# Reshaping a nanobody against General stress protein 26

The target is General stress protein 26 from Nocardia tenerifensis.

Target sequence: MTGVTELGDIAPSFVDLAHSIVWCTVSTTDAAGRPRSRILHPIWQWDGQELTGWILTGKTPPKVAQLAHSPYVAANYWAPTHDTCLAECTAEWVDDLATKTEQWERFRDTPPPLGYDPGGIGIPEWTGPESPSVSLLRLRPWRLRVLPGKDFLEGRPATSWRAT

Starting nanobody: QVQLVESGGGLVQAGGSLRLSCAASGRKFSRYTMAWFRQAPGKEREFVAAVYTSGVTEYADSVKGRFTISRDNAKNTVFLQMNSLKPEDTAVYYCAADLFGTRIRAPDKYNYWGQGTQVTVSS

In silico complex, binder last:
């Protein structure tokens, strides 16, 4: 494991791999301390200082309960090329309309297969970012890991970063 | 969608200065990482400078200390102040925009481009 001290030394490569893989497993913890997981579709943004993950999703009762119990999540990516990357994050529901609108539009304006029109995926209630069934999660990484498949296959270490 | 239009190019003597502007149409300018690239005849398009949405900047080594990129989100405009110009800076300069801030030096990561503005630096 090769640790880097600056987020900017790893965030661009994390975003590149995550966006090439698209779908990830997001793990949460239930009240009994058991891991729970589902497949989700984040879009990540590196702004030169902070790395943020955004997920448009619904607030299902298990998701709400688990995130209320613990805000810590892991977003883990794997591709058949053996490219992997991991973001260990805090997750926060974001309810303000301005931020929901911005991220709705980011998903819509991003080319496929990474982006999609949230109003065009066959969820009748998803008519716009103001719809009550449209919810937004913000992921803030405290640890990152990146391992391109070529490095894995050649026995080279992953790159990692953690917040201090 | 964003449309980009560069201006401010021209002919200048070595040692001189020019200021390029890139006007963006559309409501979402503040969401884009903005960059300048340049292309001389017979050469590949090369990175010049970028400004992230946070305001953090990056420069190619060949222009660092001479060029300054900046943005004005209220006016939907990105600028490139070019000082101490050299004949080697002669190129068509392109403005580009990207939503993610991933590998900002790679032209293939940018989805939106202007038509370019010519900068010619004479000896």
């Amino acid at each position: 494991m090769t640790g880097v001290t600056e987020l900017g030394d790893i965030a661009p490569s994390f975003v590149d791999l995550a966006h090439s893989i698209v779908w990830c497993t997001v793990s949460t913890t239930d009240a009994a301390g058991r891991p729970r997981s589902r497949i989700l579709h984040p879009i990540w943004q590196w702004d030169g200082q902070e790395l943020t993950g955004w997920i448009l999703t619904g607030k299902t009762p298990p998701k709400v309960a688990q995130l209320a119990h613990s805000p810590y999540v892991a977003a883990n990516y794997w591709a058949p090329t053996h490219d992997t990357c991991l973001a260990e994050c805090t997750a926060e529901w974001v309810d303000d309309l301005a931020t929901k609108t911005e991220q709705w539009e980011r998903f819509r304006d991003t080319p496929p297969p990474l982006g999609y029109d949230p109003g065009g995926i066959g969820i009748p209630e998803w008519t716009g970012p103001e719809s009550p069934s449209v919810s937004l999660l913000r992921l803030r990484p405290w640890r990152l890991r990146v391992l391109p498949g070529k490095d894995f296959l050649e026995g080279r270490p992953a790159t990692s970063w953690r917040a201090t | 969608q964003v449309q980009l239009v560069e201006s401010g190019g021209g002919l200048v003597q070595a040692g001189g200065s020019l200021r390029l502007s890139c006007a963006a149409s559309g409501r979402k300018f503040s969401r884009y990482t903005m960059a300048w690239f340049r292309q001389a005849p017979g050469k590949e398009r090369e990175f010049v400078a970028a400004v992230y949405t946070s305001g953090v900047t990056e420069y190619a080594d060949s222009v660092k200390g001479r060029f300054t990129i900046s943005r004005d989100n209220a006016k939907n405009t990105v600028f490139l102040q070019m000082n101490s110009l050299k004949p080697e800076d002669t190129a068509v300069y392109y403005c580009a925009a990207d939503l993610f801030g991933t590998r900002i030096r790679a032209p293939d990561k940018y989805n939106y481009w202007g038509q370019g503005t010519q900068v010619t630096v004479s000896s």

All structures and outcomes here are computed predictions, and real binding may differ.

## CDR3 and the helix around target Asp16

The first step makes the swaps Y52W, G101S and R103K (numbered sequentially along the chain), and the design ranks lower than the start. Trp52 covers the same target residues as the tyrosine, Trp46 to Gly48, but Lys103 fails to keep arginine's salt bridge to target Asp16. Ser101 gains a hydrogen bond to the target's Trp46 backbone, while its CDR3 neighbors Leu99, Phe100 and Thr102 lose their hydrogen bonds to the target. The loop may be slipping out of alignment.

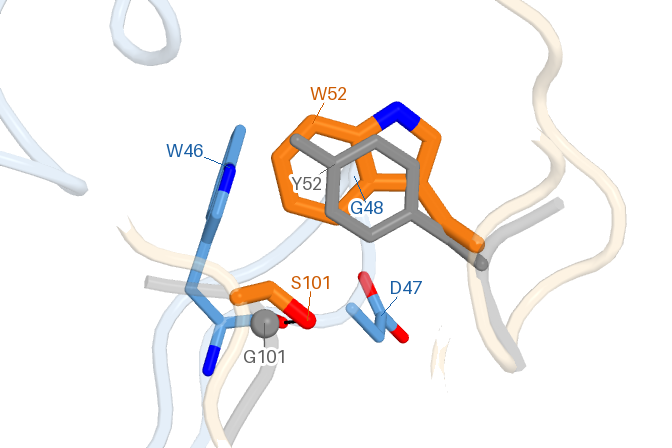
Y52W and G101S beside target Trp46, Asp47 and Gly48, with old side chains in gray, new ones in orange and target residues in blue. These views use one predicted model apiece and draw its polar contacts as dashes; the text goes by what most predictions agree on, which may be fewer bonds.

Next, F100L and T102S are made on the starting design, and predicted affinity rises. Phe100 lies against target His19, Ile43, Thr110 and Leu114; the smaller leucine keeps the His19 contact and the backbone hydrogen bond to target Trp46. Ser102 stays against target Val15 but loses threonine's bond to the Pro12 backbone. Binder Leu99 and Asn111 now reach target Asp109 and Pro111, respectively, so less bulk may let the loop settle more closely. Both swaps carry forward.

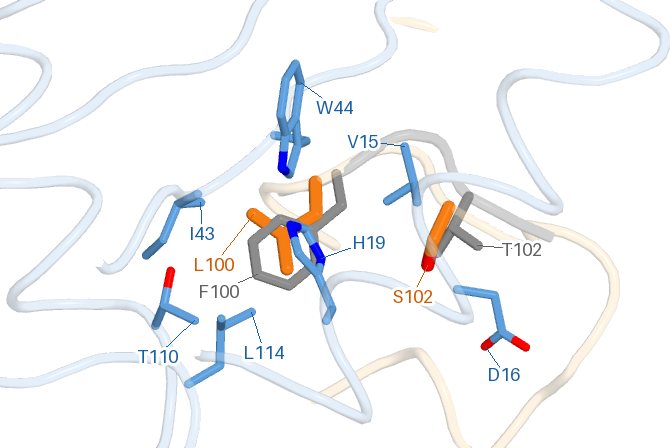
F100L and T102S among target Val15, His19, Ile43, Thr110 and Leu114.

## Around target Arg106

With T53R, L99W and R103H, the design ranks lower than the best design so far. Thr53 only grazes the target, whereas Arg53 meets its Gln45 and forms a salt bridge with Glu102, but also approaches the positive Arg106. Trp99 leans on target Arg106 and Thr110 instead of Asp109, and His103 replaces the salt bridge to target Asp16 with a hydrogen bond. The electrostatic costs may outweigh the added contact.

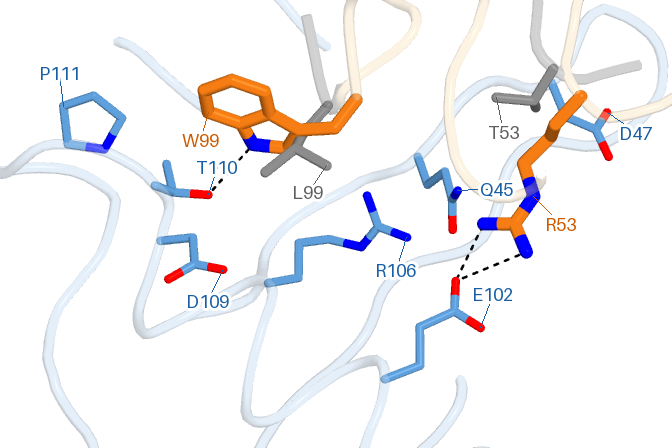
L99W and T53R near target Gln45, Glu102, Arg106 and Thr110.

The swaps T53A and L99I make predicted affinity fall sharply. Ala53 gives up a faint touch on target Asp47. Ile99 retains the backbone hydrogen bond to target Arg106 and rests against that residue instead of Asp109. Isoleucine branches nearer the backbone than leucine and might constrain the loop, but the contacts do not explain so large a drop.

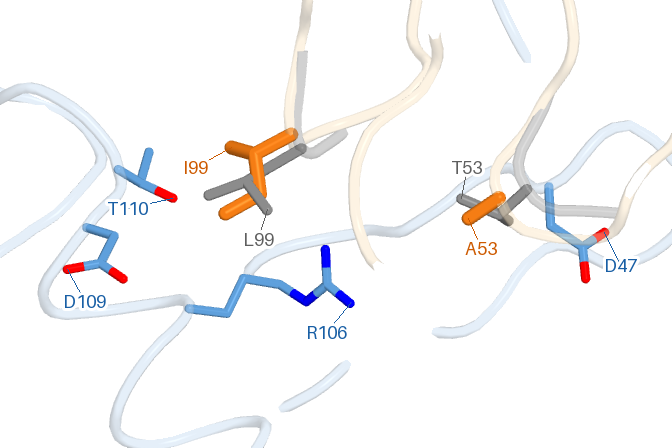
L99I and T53A with target Asp47, Arg106, Asp109 and Thr110.

## The target's Asp47 loop and Pro12 patch

A step combining Y52N and S102N ranks far lower. Tyr52 lies along target Trp46, Asp47 and Gly48 and hydrogen-bonds to Trp46, while the short asparagine hardly reaches Asp47. Nearby, binder Ser54 loses much of its hold on target Asp47 and Gln49. Asn102 adds a hydrogen bond to the target's Trp46 backbone, apparently too little to offset a loosened CDR2.

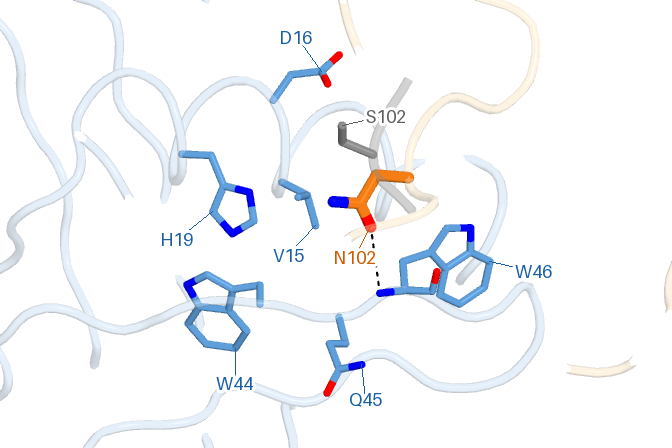
S102N beside target Val15, Asp16, His19 and Trp46.

After D98M and R103L, predicted affinity rises. Leu103 gives up the salt bridge to target Asp16 and lies against both Pro12 and Asp16, plausibly because a nonpolar side chain suits the proline ring. Binder position 98 makes no lasting contact before or after, though it could act indirectly. Elsewhere, binder Arg27 pairs with target Asp109, close to the like-charged Arg108, while Leu99 loses its bond to target Arg106 and Asn111 leaves target Pro111. This becomes the best design so far.

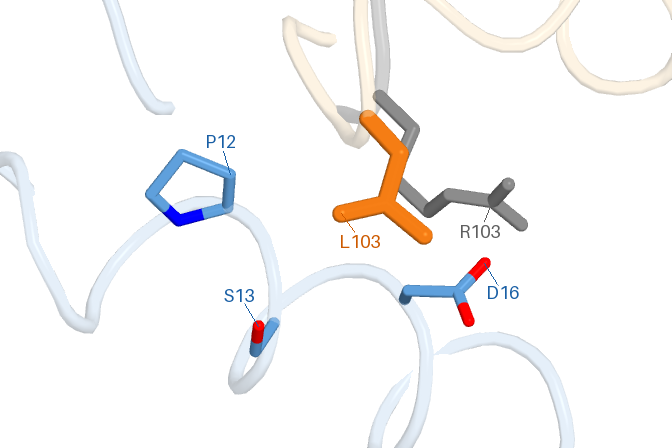
R103L next to target Pro12, Ser13 and Asp16.

R27H, Y52V and L103G come next, and the design ranks far lower. It cannot be placed reliably on the target, so only the old contacts offer clues. The swaps remove the arginine paired with target Asp109, the ring along target Trp46 to Gly48, and the leucine against target Pro12. Any of these losses could matter.

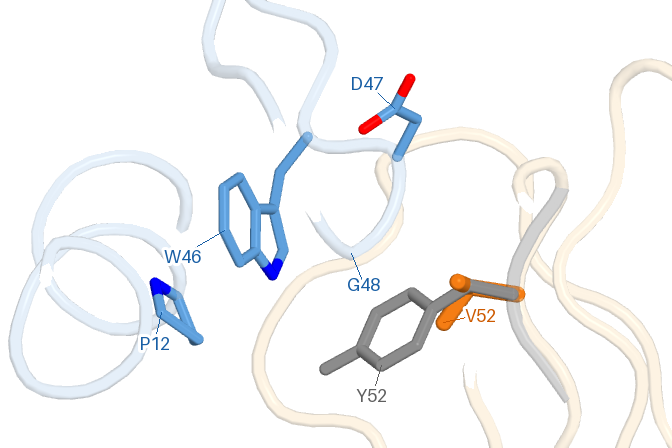
Y52V, overlaid on the earlier design's pose, near target Pro12, Trp46, Asp47 and Gly48.

## Target His19 and the neighboring strand

The design carrying E58N, L100D and P107S ranks higher. Leu100 touches target His19, Ile43 and Arg106; Asp100 instead sits against Val15 and His19 and hydrogen-bonds to the histidine, preserving the backbone bond to target Trp46. A carboxylate is a good acceptor for a histidine ring, which may explain the gain. Binder Arg31 also gains salt bridges to target Glu102 and Asp109. Positions 58 and 107 of the binder make no persistent contact, but their contribution cannot be separated out. All three swaps are kept.

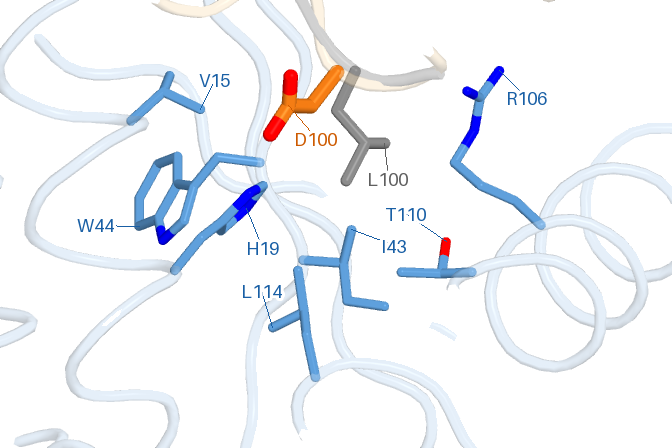
L100D among target Val15, His19, Ile43 and Arg106.

Predicted affinity falls steeply with Y52N, S54H and D100Y, and the binder's placement becomes uncertain. Tyr100 replaces the small partner of target His19 with a large ring. In CDR2, the ring along target Trp46 disappears, and histidine adds bulk where serine bonds to the target's Asp47 backbone. Both loops may be disturbed at once.

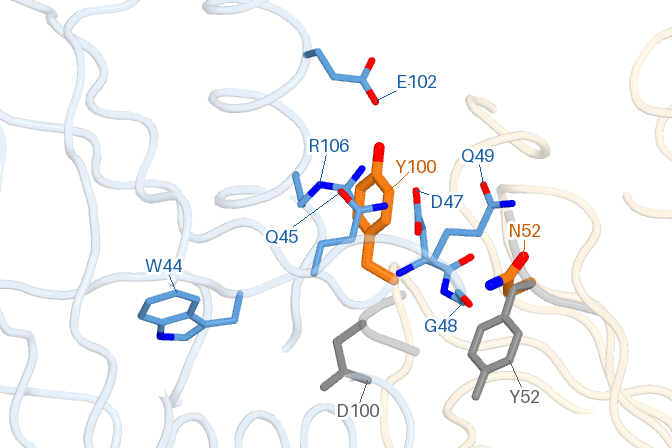
D100Y and Y52N, superimposed on the earlier design's pose, with target Trp44, Gln45, Asp47, Gly48 and Arg106.

The pair G101E and K109I ranks far lower, with no dependable model of the complex. Binder Gly101 just brushes target Trp46, so glutamate there may lack room and brings negative charge toward an acidic surface. Isoleucine, being uncharged, cannot replace the salt bridge between binder Lys109 and target Asp16.

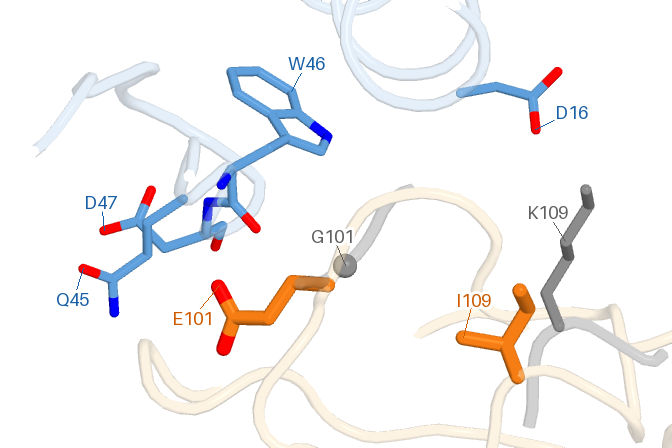
G101E and K109I with target Asp16, Gln45, Trp46 and Asp47.

When Y52T is joined by S102R, predicted affinity falls a long way. No clear binding arrangement emerges. Threonine is probably too short to cover target Trp46 to Gly48 as tyrosine does. Arginine might seem a natural partner for target Asp16, but Ser102 already lies against that residue and Val15, perhaps leaving little space.

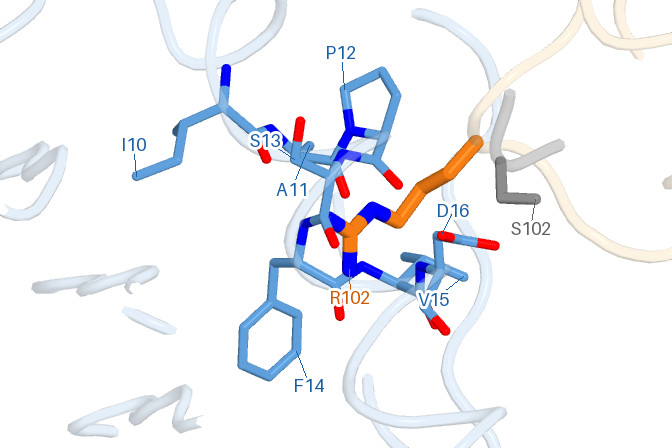
S102R, placed on the earlier design's pose, beside the target stretch from Ile10 to Asp16.

Swapping in Y52S, V56S and D100I gives a much lower rank and leaves the pose unresolved. The serines strip CDR2 of the ring along target Trp46 and the valine resting on target Gly48 and Gln49. Isoleucine's side chain cannot hydrogen-bond to target His19, so both packing and polar contact probably suffer.

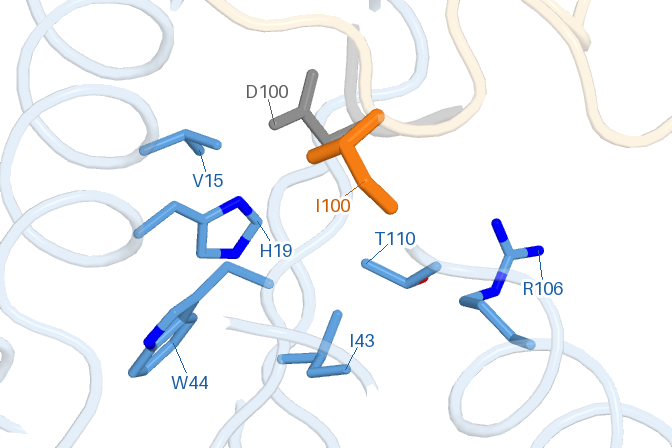
D100I, overlaid on the earlier design's pose, among target Val15, His19, Ile43 and Arg106.

## The target's Glu102 helix and Asp47 loop

For R31L with D100F, the fall in predicted affinity is large. Arg31 forms salt bridges with target Glu102, Glu105 and Asp109, whereas leucine only skims this helix. Phe100 recovers the broad contacts it has in the starting design but lacks the hydrogen bond to target His19, and binder Ser102 comes away from target Val15 and Asp16. A new salt bridge from binder Lys28 to target Glu105 does not make up the difference. Polar pairing seems more valuable here than extra nonpolar surface.

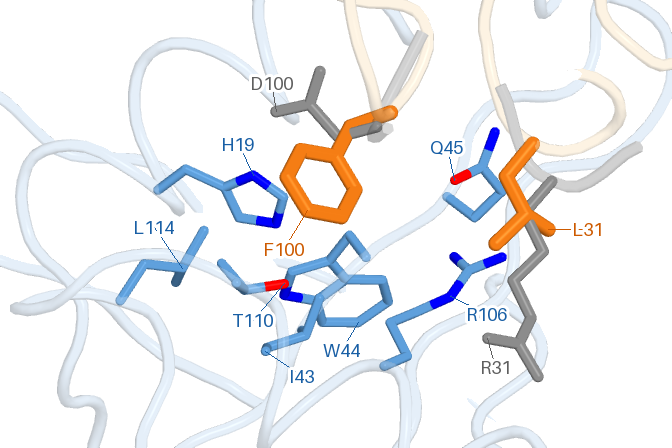
D100F and R31L with target His19, Ile43, Arg106, Thr110 and Leu114.

The next step, S54L with L99Y, ranks far lower and yields no trustworthy pose. Ser54 hydrogen-bonds to the backbone of target Asp47 through both its main chain and its hydroxyl, and leucine has no hydroxyl to offer. Tyrosine may also be too large for the place Leu99 occupies against target Asp109 and Thr110.

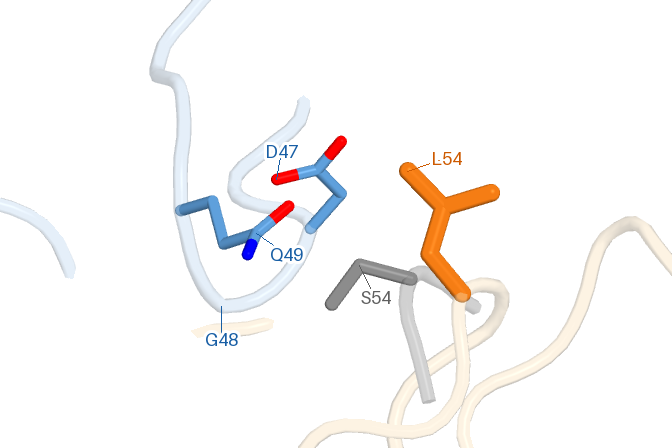
S54L, set on the earlier design's pose, beside target Asp47, Gly48 and Gln49.

Predicted affinity also falls sharply with V56R and L99E, and the modelled complex is too uncertain to read. Each swap puts a charge where a nonpolar side chain touches the target: Val56 at the target's Gly48 and Gln49, and Leu99 at its Asp109 and Thr110. Repulsion between binder Glu99 and target Asp109 is one plausible cost.

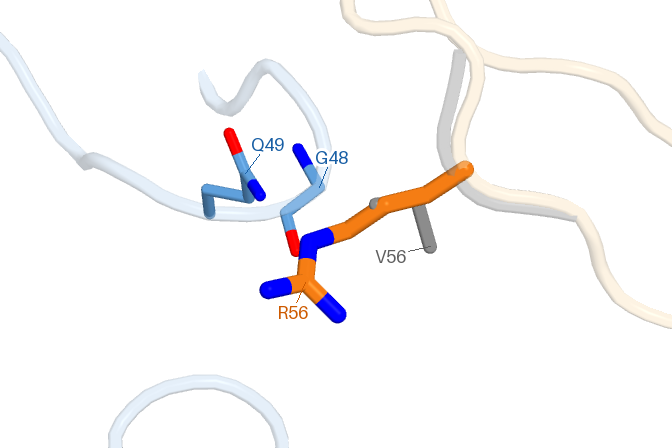
V56R, superimposed on the earlier design's pose, near target Gly48 and Gln49.

## Between target Pro12 and Trp46

Together, Y52W, S54A and Y112F rank far lower. The binder shifts, taking position 52 from the target's Trp46 region to its Pro12, Ser13 and Asp16. Ala54 loses the bonds to target Asp47 and merely brushes Asp9, while Phe112 loses a faint contact with target Asp109. Binder Arg31 no longer pairs with target Glu102 or Asp109. Since Trp52 stays in place in the first step, the missing serine hydroxyl may contribute, although the two designs differ elsewhere too.

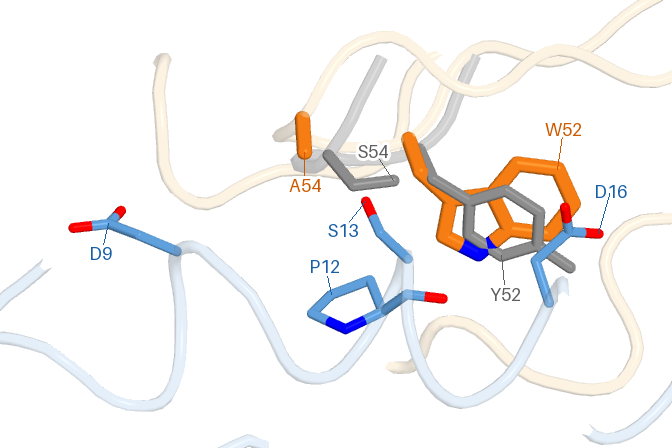
Y52W and S54A, with the old binder overlaid on the new pose, near target Asp9, Pro12, Ser13 and Asp16.

S102N and L103N bring a steep fall in predicted affinity. Asn102 keeps serine's contacts with target Val15 and Asp16, but Asn103 scarcely meets the Pro12 and Asp16 surface that leucine covers. Binder Asp100 also leaves target Val15, and Arg31 loses its salt bridge to target Glu102. Asparagine is near leucine in size, which suggests that nonpolar character matters at position 103.

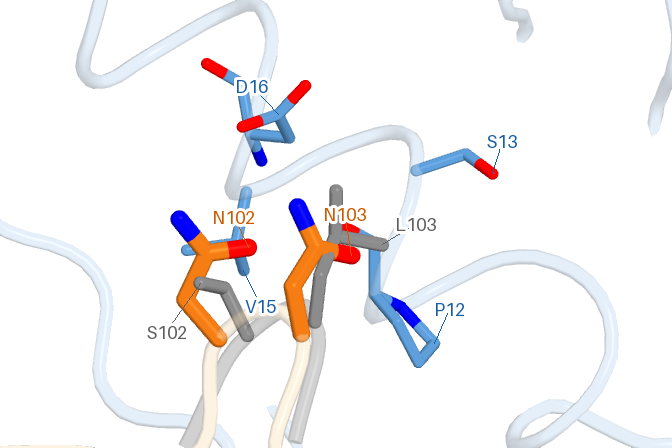
S102N and L103N beside target Pro12, Ser13, Val15 and Asp16.

With Y52F, G101D and L103D, the design ranks far lower, and its position on the target is unclear. Phenylalanine keeps the ring of Tyr52 but lacks the hydroxyl that probably bonds to target Trp46. The new aspartates would sit near target Asp47 and Asp16, so charge repulsion may add to the loss of Leu103's packing.

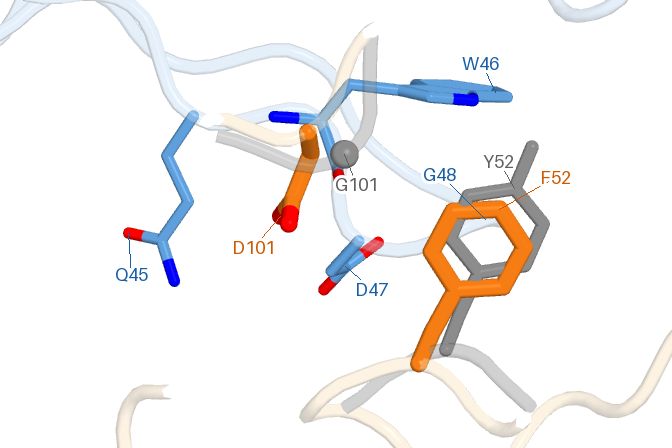
Y52F and G101D with target Gln45, Trp46, Asp47 and Gly48.

## The whole interface

The best design overall comes from the step that makes E58N, L100D and P107S. It ranks far higher than the start, from which it differs by E58N, D98M, F100D, T102S, R103L and P107S, and its interface is predicted with confidence.

Final nanobody: QVQLVESGGGLVQAGGSLRLSCAASGRKFSRYTMAWFRQAPGKEREFVAAVYTSGVTNYADSVKGRFTISRDNAKNTVFLQMNSLKPEDTAVYYCAAMLDGSLIRASDKYNYWGQGTQVTVSS

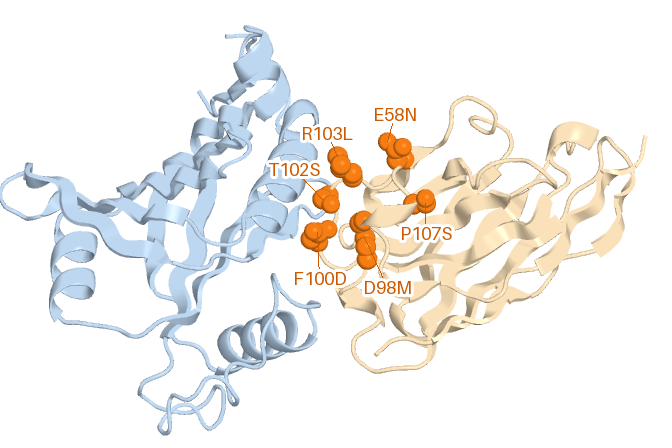
The whole final complex, with the target in pale blue, the binder in pale orange and side chains that differ from the start as orange spheres.

Every step changes several residues, so preferences at single positions are inferences. In CDR3, the predictions favor a small hydrogen-bond acceptor, Asp100, facing target His19, with its backbone bonded to target Trp46. Around it they favor Gly101, a small Ser102 against target Val15, and leucines at 99 and 103 against target Thr110 and Pro12, respectively.

In CDR2, they favor the ring and hydroxyl of Tyr52, the small, polar Ser54 and the nonpolar Val56 along target Trp46 to Gln49. Positive charge is favored at binder Arg31, facing target Glu102, Glu105 and Asp109, and at binder Lys109, facing target Asp16.

The changes to avoid in the binder, going by these predictions, are replacing Tyr52 or Ser54, putting aromatic rings at 99 or 100, adding a side chain at 101 or bulk at 102, placing acidic residues at 99 or 103, and removing the charges at 31 and 109.